The starting design was an antibody Fv set against a DUF1573 domain-containing protein from Eubacteriales, with its heavy-chain loops lying across the target's strands and both chains meeting an acidic loop.

Target sequence: MDLCKKTIGKIGLVLEKTDSYSSDDTETTVFCLYITNYSEKRITGKIILRTVPPVAILPGDDIMMSVKPEGTISMEFKAVKPVDSETPGLLVIIQPDEGNEITARFEKE

Starting design: VH: EVQLQQSGAELVKPGASVKLSCTSSGFSLIYASIQWVKQRPEEGLEWIGRIILLLGRLKYDPKFQGKATITVDTSSNTAYLQLNSLTSEDTALYYCTRIDFLTRVRHMYWGQGTLVTVSA VL: DIQMTQSPASLSASVGETVTITCRASGNINNKLSWFQQKQGKSPQLLVYSASNLADGVPSRFSGSGSGTQYSLKINSLQPEDFGTYYCQHEYNSLKTFGGGTKLEIK

The predicted pose of the binder on its target:
């Protein structure tokens, strides 16, 4: 699955798998996550990236965000696992400073 | 630019142990595969083992199990190779190598080698 | 354990010639094979990984090929700086094994 879109309330999420490669028993998958604010107010808060089962997420899995009205931000991250491990599903958790937490689940390939 | 700096030559007695170091500059060893390779004089290369710290993976060639111990100190960004119960067969040049896996293209770096001489 | 047989053990050639070095694995290694060059008194350097991918900075006169159990390194139009010892290495199944090496000497 190379591109997935979800809209939850006033937040649009696009997850793109941009690359995948293996080296020395390590499998790396490269993602680009786009977050769009469809509301009339700036959204600030935290983005939390989790995998199920857990694998390493680089450069970090806990990112602060500030998205202006009708704005889009993007981030690249890598999921790194042993080649012999199960392909994980991804959870994107958005914790706005104001409002309810949003969880988007992106299925395994 | 020097990417991997290894410790200096060692002259040791049979039965002793030695600990060799390999310090990485400009790139964290957490994000790399770190390997050790042995080369005896006028012989080929032998793979000793590898550690992938991010994934908690450590593997040795069976002939070095019990002989070699590979560790990494992340605070000093230094990998170590400890060799135990040294014999004349352990006299060799020891290389550390680093494979960076943050990009699709394989970037691999070699240290300059550390000569270990085991002499009675 | 997968064993690697590298041939020839030594090879003499002139500048401008084309040479081929081969490695045979005792079992299928699924293209998990690298080639290294070691010049006299220097550390080895990666030339080819995953059977056919050139490492950064490696001249295009080098090429790797093969699949399954048989792999080759070809050097077109030899240059003076190409003389030295060449090694293959498999990386299959979490273990790594070097071939015995090929010493390439100037004729």
């Amino acid at each position: 699955m190379d591109l997935c879109k979800k809209t939850i309330g006033k937040i649009g999420l696009v997850l793109e798998k941009t690359d995948s490669y293996s080296s020395d028993d390590t499998e790396t998958t490269v993602f680009c996550l786009y977050i769009t604010n469809y509301s009339e107010k700036r959204i600030t808060g935290k983005i939390i990236l989790r995998t199920v089962p857990p694998v390493a997420i680089l450069p970090g899995d806990d990112i602060m965000m500030s998205v202006k009205p009708e704005g889009t931000i993007s981030m690249e991250f890598k999921a790194v696992k042993p080649v012999d491990s199960e392909t994980p599903g991804l959870l994107v958790i958005i914790q706005p400073d104001e409002g309810n937490e949003i969880t988007a689940r992106f299925e395994k390939e | 630019e020097v990417q991997l700096q290894q410790s200096g030559a060692e002259l040791v007695k049979p039965g002793a142990s030695v600990k060799l170091s390999c310090t990485s500059s400009g790139f964290s060893l957490i994000y790399a595969s770190i390997q050790w390779v042995k080369q005896r004089p006028e012989e080929g290369l032998e793979w000793i083992g590898r550690i992938i710290l991010l994934l908690g993976r450590l593997k040795y060639d069976p002939k070095f199990q019990g002989k070699a111990t590979i560790t990494v100190d992340t605070s000093s960004n230094t990998a170590y190779l400890q060799l135990n119960s040294l014999t004349s067969e352990d006299t060799a040049l020891y290389y550390c190598t680093r494979i960076d896996f943050l990009t699709r293209v394989r970037h691999m770096y070699w240290g300059q080698g550390t000569l270990v001489t085991v002499s009675a | 354990d997968i064993q690697m047989t590298q041939s020839p053990a030594s090879l003499s050639a002139s500048v401008g010639e084309t040479v081929t070095i081969t490695c045979r694995a005792s079992g299928n290694i699924n293209n998990k094979l690298s080639w290294f060059q070691q010049k006299q008194g220097k550390s080895p350097q990666l030339l080819v990984y995953s059977a056919s991918n050139l490492a950064d900075g490696v001249p295009s006169r080098f090429s790797g090929s093969g699949s399954g159990t048989q792999y080759s390194l070809k050097i077109n139009s030899l240059q003076p700086e190409d003389f030295g010892t060449y090694y293959c290495q498999h990386e299959y199944n979490s273990l790594k094994t070097f071939g015995g090496g090929t010493k390439l000497e100037i004729k």

All structures and effects on binding described here came from computation, not experiment. Residues are numbered sequentially along each chain, rather than by an antibody convention.

Heavy-chain Tyr31, Leu54, Leu55, Phe101 and Leu102 covered a largely nonpolar target surface around Ala56, Leu58, Val80 and Pro82. Heavy-chain Arg104 paired with target Asp19. The target's loop residues Asp24 and Asp25 faced heavy-chain Ser33 and Arg50 and light-chain Glu91, Ser94 and Lys96.

Round 1 combined heavy-chain p.Ser33Gly, p.Arg50Gly, p.Ile52Val and p.Arg57His. Ser33 had hydrogen-bonded to target Asp24, Arg50 had formed salt bridges with Asp24 and Asp25, and Ile52 had grazed Asp24 and Thr26. Arg57 had rested on target Pro82 and paired with Asp84. Computed binding went down, and no reliable pose emerged. Removing polar partners from the acidic loop may have contributed.

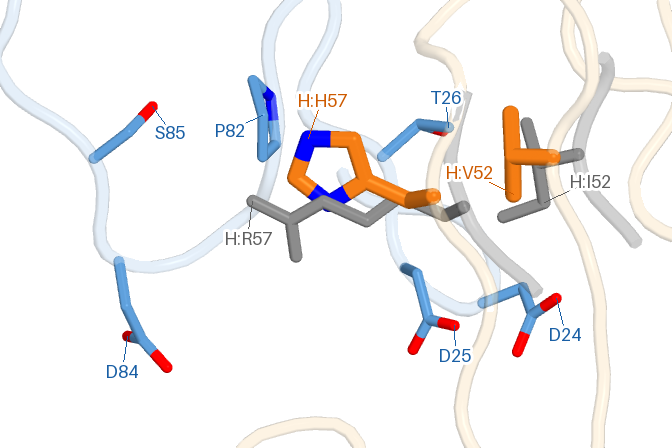
Heavy-chain p.Arg57His and p.Ile52Val near target Asp24, Thr26, Pro82 and Asp84, with old side chains gray, new ones orange and target residues blue. Only one of the repeated predictions is pictured each time, with dashes for its possible hydrogen bonds; the text counts only contacts that most of the models share.

Round 2 introduced heavy-chain p.Leu55Phe, p.Phe101Gly and p.Arg106Tyr. Leu55 had nestled among target Thr26, Val80, Lys81 and Pro82, Phe101 had covered Thr26 and Val80, and Arg106 had brushed Ser23 and Asp24. The set was predicted to impair binding and left the pose uncertain. Glycine probably left a gap, while a rigid ring may have fitted poorly in place of leucine.

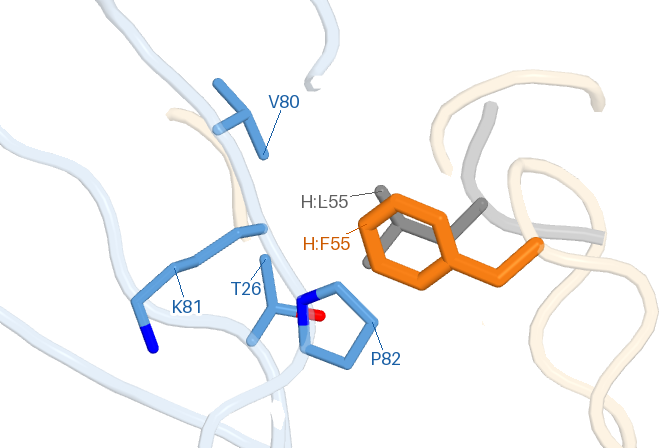
Heavy-chain p.Leu55Phe beside target Thr26, Val80, Lys81 and Pro82.

Round 3 tested heavy-chain p.Tyr31Ser, p.Ile99Ala and p.Arg104Leu. Tyr31 had leaned on target Leu58, and Ile99 had skimmed Ser23 and Asp24. Besides pairing with target Asp19, Arg104 had hydrogen-bonded to the Ser20 backbone and lain against Tyr21. The variant scored far below the working design and could not be placed with confidence. Leucine can reproduce neither arginine's charge nor its side-chain hydrogen bonds, a plausible part of the cost.

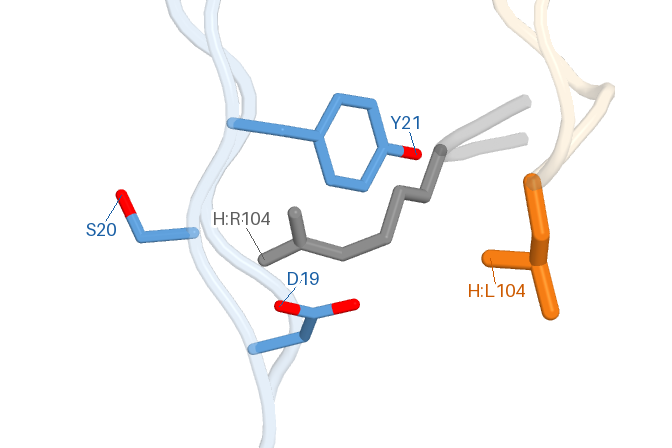
Heavy-chain p.Arg104Leu, overlaid on the earlier pose, with target Asp19, Ser20 and Tyr21.

Round 4 made heavy-chain p.Ser33Tyr, p.Leu54Phe, p.Leu55Ser and p.Arg57Asn. Leu54 had contacted target Ala56, Leu58 and Val80, with Leu55 and Arg57 extending the coverage to Pro82, while Ser33 had bonded to Asp24. The combination was predicted to be strongly deleterious, with no dependable pose. New rings may have crowded the interface while the shorter side chains uncovered nonpolar surface.

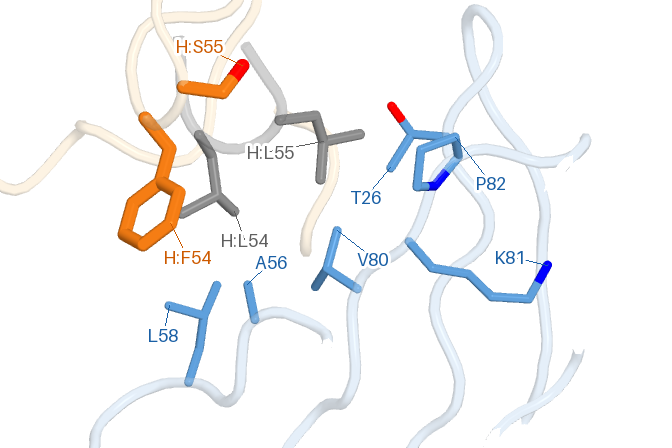
Heavy-chain p.Leu54Phe and p.Leu55Ser, overlaid on the earlier pose, with target Ala56, Leu58, Val80 and Pro82.

Round 5 joined heavy-chain p.Leu55Asp and p.Arg106Lys to light-chain p.Ser94Thr. Leu55 had sat against target Val80 and its neighbors, Arg106 had lightly touched the acidic loop, and Ser94 had hydrogen-bonded to Asp25. Computed binding fell sharply, and the pose was unresolved. Aspartate was the likeliest cause, since burying a carboxylate is costly and the other substitutions were conservative.

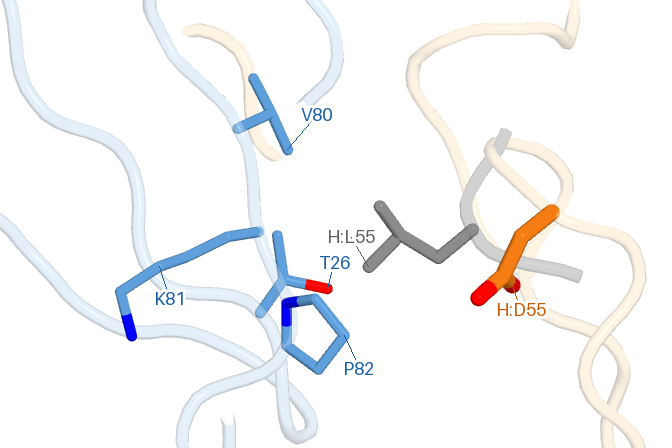
Heavy-chain p.Leu55Asp, overlaid on the earlier pose, with target Thr26, Val80, Lys81 and Pro82.

Round 6 made a single substitution, light-chain p.Glu91Thr, in CDR-L3. The glutamate had held its negative charge close to target Asp24. The change was predicted to improve binding and entered the working design. Thr91 packed against Asp24 and hydrogen-bonded to it, apparently replacing repulsion with attraction.

The surrounding contacts shifted too. Heavy-chain Arg106 gained a salt bridge to target Asp24, heavy-chain Ile52 settled against Asp25, and light-chain Lys96 switched from Asp24 to Asp25. Heavy-chain Ser33 and light-chain Ser94 lost their hydrogen bonds to the loop.

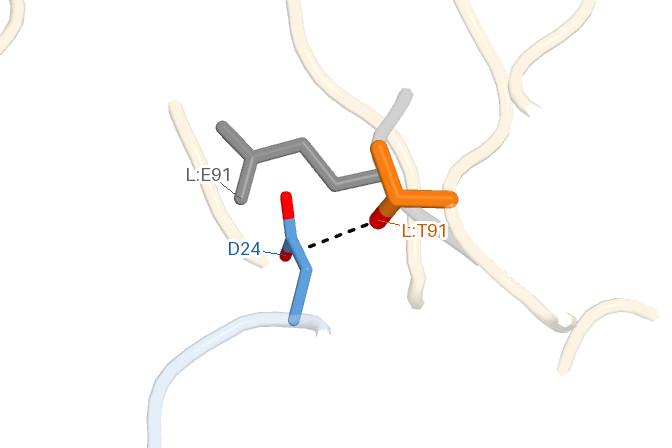
Light-chain p.Glu91Thr beside target Asp24.

Round 7 combined heavy-chain p.Leu102Ser and p.Arg106Thr with light-chain p.Thr91Ile and p.Asn93Asp. Leu102 had packed against target Leu58 and made backbone hydrogen bonds with Tyr21 and Lys78. Arg106 and Thr91 had held target Asp24, and Asn93 had grazed Asp25. The result scored far below the working design and lacked a trustworthy pose. Depriving Asp24 of partners while adding negative charge nearby probably hurt, as may the smaller side chain at Leu58.

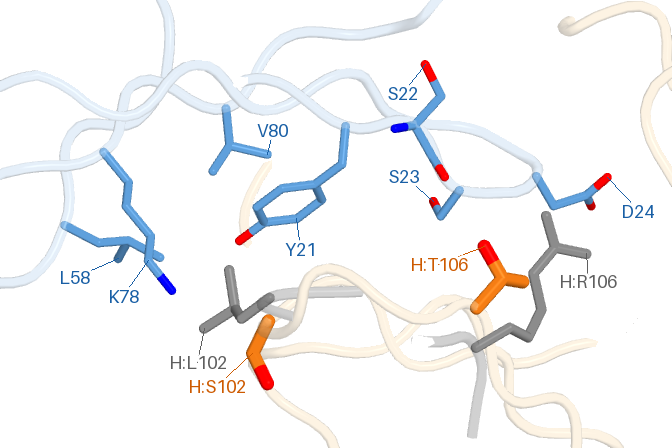
Heavy-chain p.Leu102Ser and p.Arg106Thr with target Tyr21, Asp24, Leu58 and Lys78.

Round 8 altered CDR-H3 through heavy-chain p.Phe101Leu, p.Leu102Asn, p.Arg104Gln and p.Arg106Leu. Phe101 had covered target Thr26 and Val80 and made a backbone hydrogen bond with Thr28. Leu102 had contacted target Leu58, and the arginines had paired with Asp19 and Asp24. These substitutions were predicted to be very harmful, and no clear placement was found. Charge pairing and nonpolar packing were changed together, so their effects could not be separated.

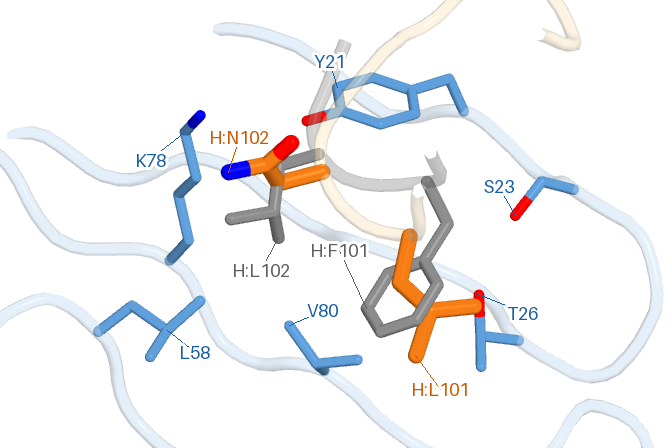
Heavy-chain p.Phe101Leu and p.Leu102Asn with target Tyr21, Thr26, Leu58 and Val80.

Round 9 introduced heavy-chain p.Arg50Gln, p.Arg57Met and p.Asp100Glu. Arg50 had paired with target Asp25, Arg57 had contacted Pro82 and Asp84, and Asp100 had had no stable target partner. Computed binding went up, and all three were carried forward. Gln50 hydrogen-bonded to Asp25, Met57 kept only the packing on Pro82, and Glu100 made no lasting contact. Light-chain Lys32 gained a hydrogen bond to the target Asp24 backbone, while heavy-chain Phe101 lost its bond to Thr28. Methionine may suit the nonpolar proline ring, but the contacts did not readily explain a gain that came with the loss of salt bridges.

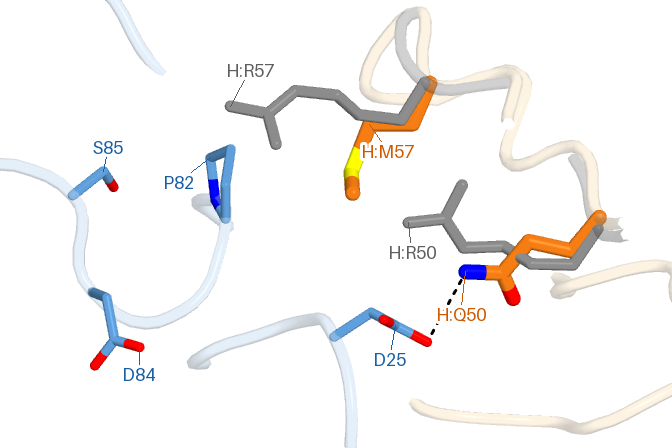
Heavy-chain p.Arg57Met and p.Arg50Gln with target Asp25, Pro82 and Asp84.

Round 10 combined heavy-chain p.Gln50Arg and p.Met108Glu with light-chain p.Asn93Gln and p.Ser94Pro. Gln50 had hydrogen-bonded to target Asp25, Asn93 had brushed it, and neither Met108 nor Ser94 had held a steady target contact. The variant scored above the working design and replaced it. Arg50 regained its salt bridge with Asp25, Gln93 and Pro94 only skimmed that residue, and Glu108 had no stable target partner. Restored charge pairing was a plausible reason, and proline may have stiffened CDR-L3, but neither was tested alone.

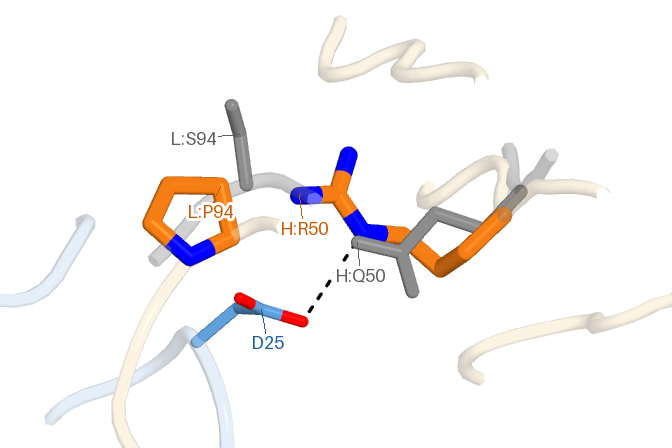
Heavy-chain p.Gln50Arg and light-chain p.Ser94Pro beside target Asp25.

Round 11 tested heavy-chain p.Met57Arg with light-chain p.Thr91Asp and p.Gln93Asn. Met57 had rested on target Pro82, Thr91 had bonded to Asp24, and Gln93 had grazed Asp25. The set was predicted to impair binding severely. Arg57 still touched Pro82 without recovering the Asp84 salt bridge, Asn93 made no steady contact, and Asp91 put a negative charge beside Asp24. On the heavy chain, Ser33 and Arg50 engaged target Asp24 as Arg106 released it, Ile52 left Asp25, and Leu102 replaced Phe101 on Val80. Renewed repulsion seemed the most likely explanation.

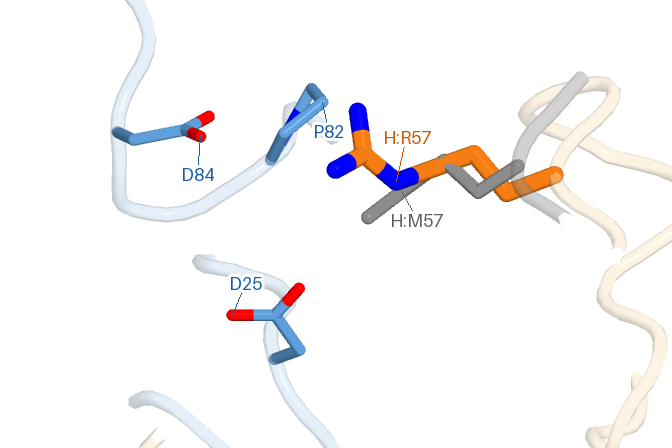
Heavy-chain p.Met57Arg with target Asp25, Pro82 and Asp84.

Round 12 made heavy-chain p.Tyr31Asn, p.Gln35Ile, p.Leu55Glu and p.Phe101Gly. Tyr31 had contacted target Leu58, Gln35 had just reached Asp24, and Leu55 and Phe101 had shared Thr26 and Val80. Computed binding dropped steeply, with no credible pose. Losing both aromatic rings and introducing a charge probably undermined the nonpolar contact area.

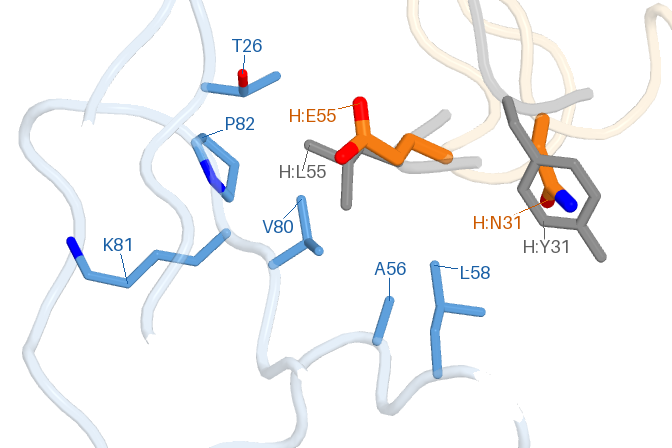
Heavy-chain p.Leu55Glu and p.Tyr31Asn, overlaid on the earlier pose, with target Thr26, Leu58, Val80 and Pro82.

Round 13 brought together heavy-chain p.Leu55Asn, p.Thr103Gln and p.Arg104Val and light-chain p.Tyr92Arg. Leu55 had packed around target Val80, and Arg104 had engaged Asp19, Ser20 and Tyr21. Thr103 and Tyr92 had made glancing contact with target Tyr21 and Asp24, respectively. The combination was predicted to be markedly deleterious, and its placement remained uncertain. A polar amide at the nonpolar patch and a valine unable to pair with Asp19 were both plausible liabilities.

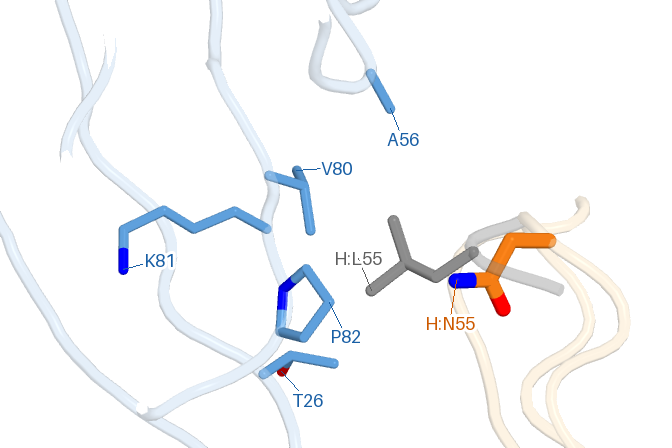
Heavy-chain p.Leu55Asn, overlaid on the earlier pose, with target Thr26, Ala56, Val80 and Pro82.

Round 14 examined light-chain p.Thr91Glu alone. The threonine had packed against and hydrogen-bonded to target Asp24. This reversion scored far below the working design. Glu91 again put like charges together. Heavy-chain Ser33 regained its bond to target Asp24, Met57 replaced Ile52 against Asp25, and Leu102 replaced Phe101 on Val80. Together with rounds 6 and 11, this suggested that a carboxylate at light-chain position 91 repels Asp24 and unsettles nearby packing.

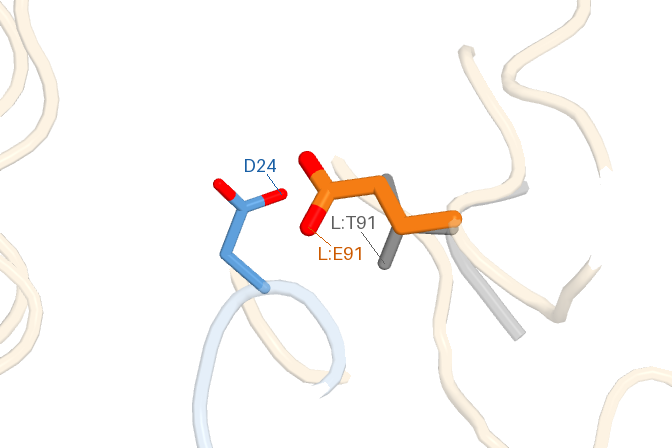
Light-chain p.Thr91Glu beside target Asp24.

Round 15 combined heavy-chain p.Leu102Arg, p.Arg104Tyr and p.Arg106His with light-chain p.Thr91Ser. Leu102 had lain against target Leu58, Arg104 had paired with Asp19, and Arg106 and Thr91 had held Asp24. A large fall in binding was predicted, and the model gave no secure pose. Serine retained a hydroxyl, so suspicion fell more on removing positive charge from the aspartates and placing it near target Leu58 and Lys78.

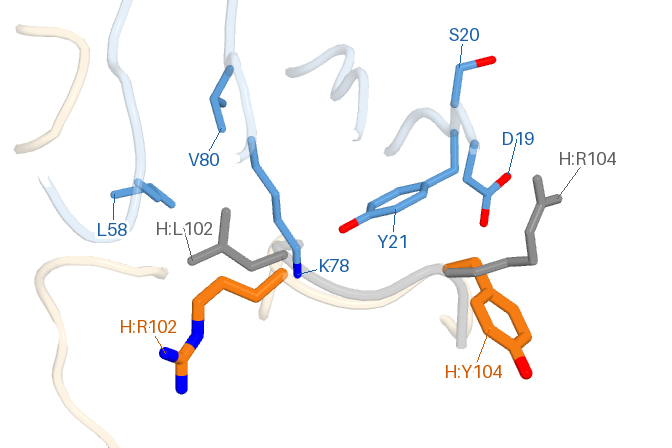
Heavy-chain p.Leu102Arg and p.Arg104Tyr with target Asp19, Tyr21, Leu58 and Lys78.

The best design was that of round 10, which had a confidently modelled interface and far better predicted binding than the start. It carried heavy-chain p.Arg57Met, p.Asp100Glu and p.Met108Glu and light-chain p.Glu91Thr, p.Asn93Gln and p.Ser94Pro.

Final design: VH: EVQLQQSGAELVKPGASVKLSCTSSGFSLIYASIQWVKQRPEEGLEWIGRIILLLGMLKYDPKFQGKATITVDTSSNTAYLQLNSLTSEDTALYYCTRIEFLTRVRHEYWGQGTLVTVSA VL: DIQMTQSPASLSASVGETVTITCRASGNINNKLSWFQQKQGKSPQLLVYSASNLADGVPSRFSGSGSGTQYSLKINSLQPEDFGTYYCQHTYQPLKTFGGGTKLEIK

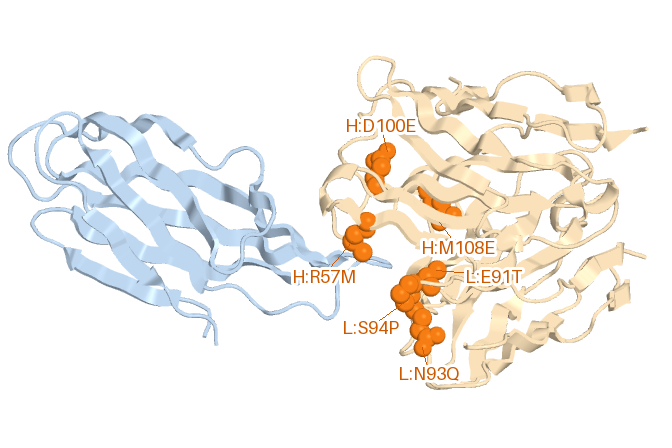
The whole final complex, with the target pale blue, the binder pale orange and side chains that differ from the start as orange spheres.

The predictions favored surrounding the target's acidic loop with hydrogen-bond donors and positive charges: light-chain Thr91 and heavy-chain Arg106 at Asp24, and heavy-chain Arg50 and light-chain Lys96 at Asp25. They also favored keeping heavy-chain Arg104 at target Asp19, whereas a salt bridge to Asp84 appeared dispensable.

On the strands, the preferred designs covered target Leu58, Val80 and Pro82 with aromatic heavy-chain Tyr31 and Phe101 and aliphatic Leu54, Leu55, Met57 and Leu102, the last also making backbone hydrogen bonds with Tyr21 and Lys78. Shrinking these side chains, enlarging the leucines or making them polar was disfavored, although only ever in combination with other substitutions. The clearest feature to avoid was a negative charge at light-chain position 91, beside target Asp24.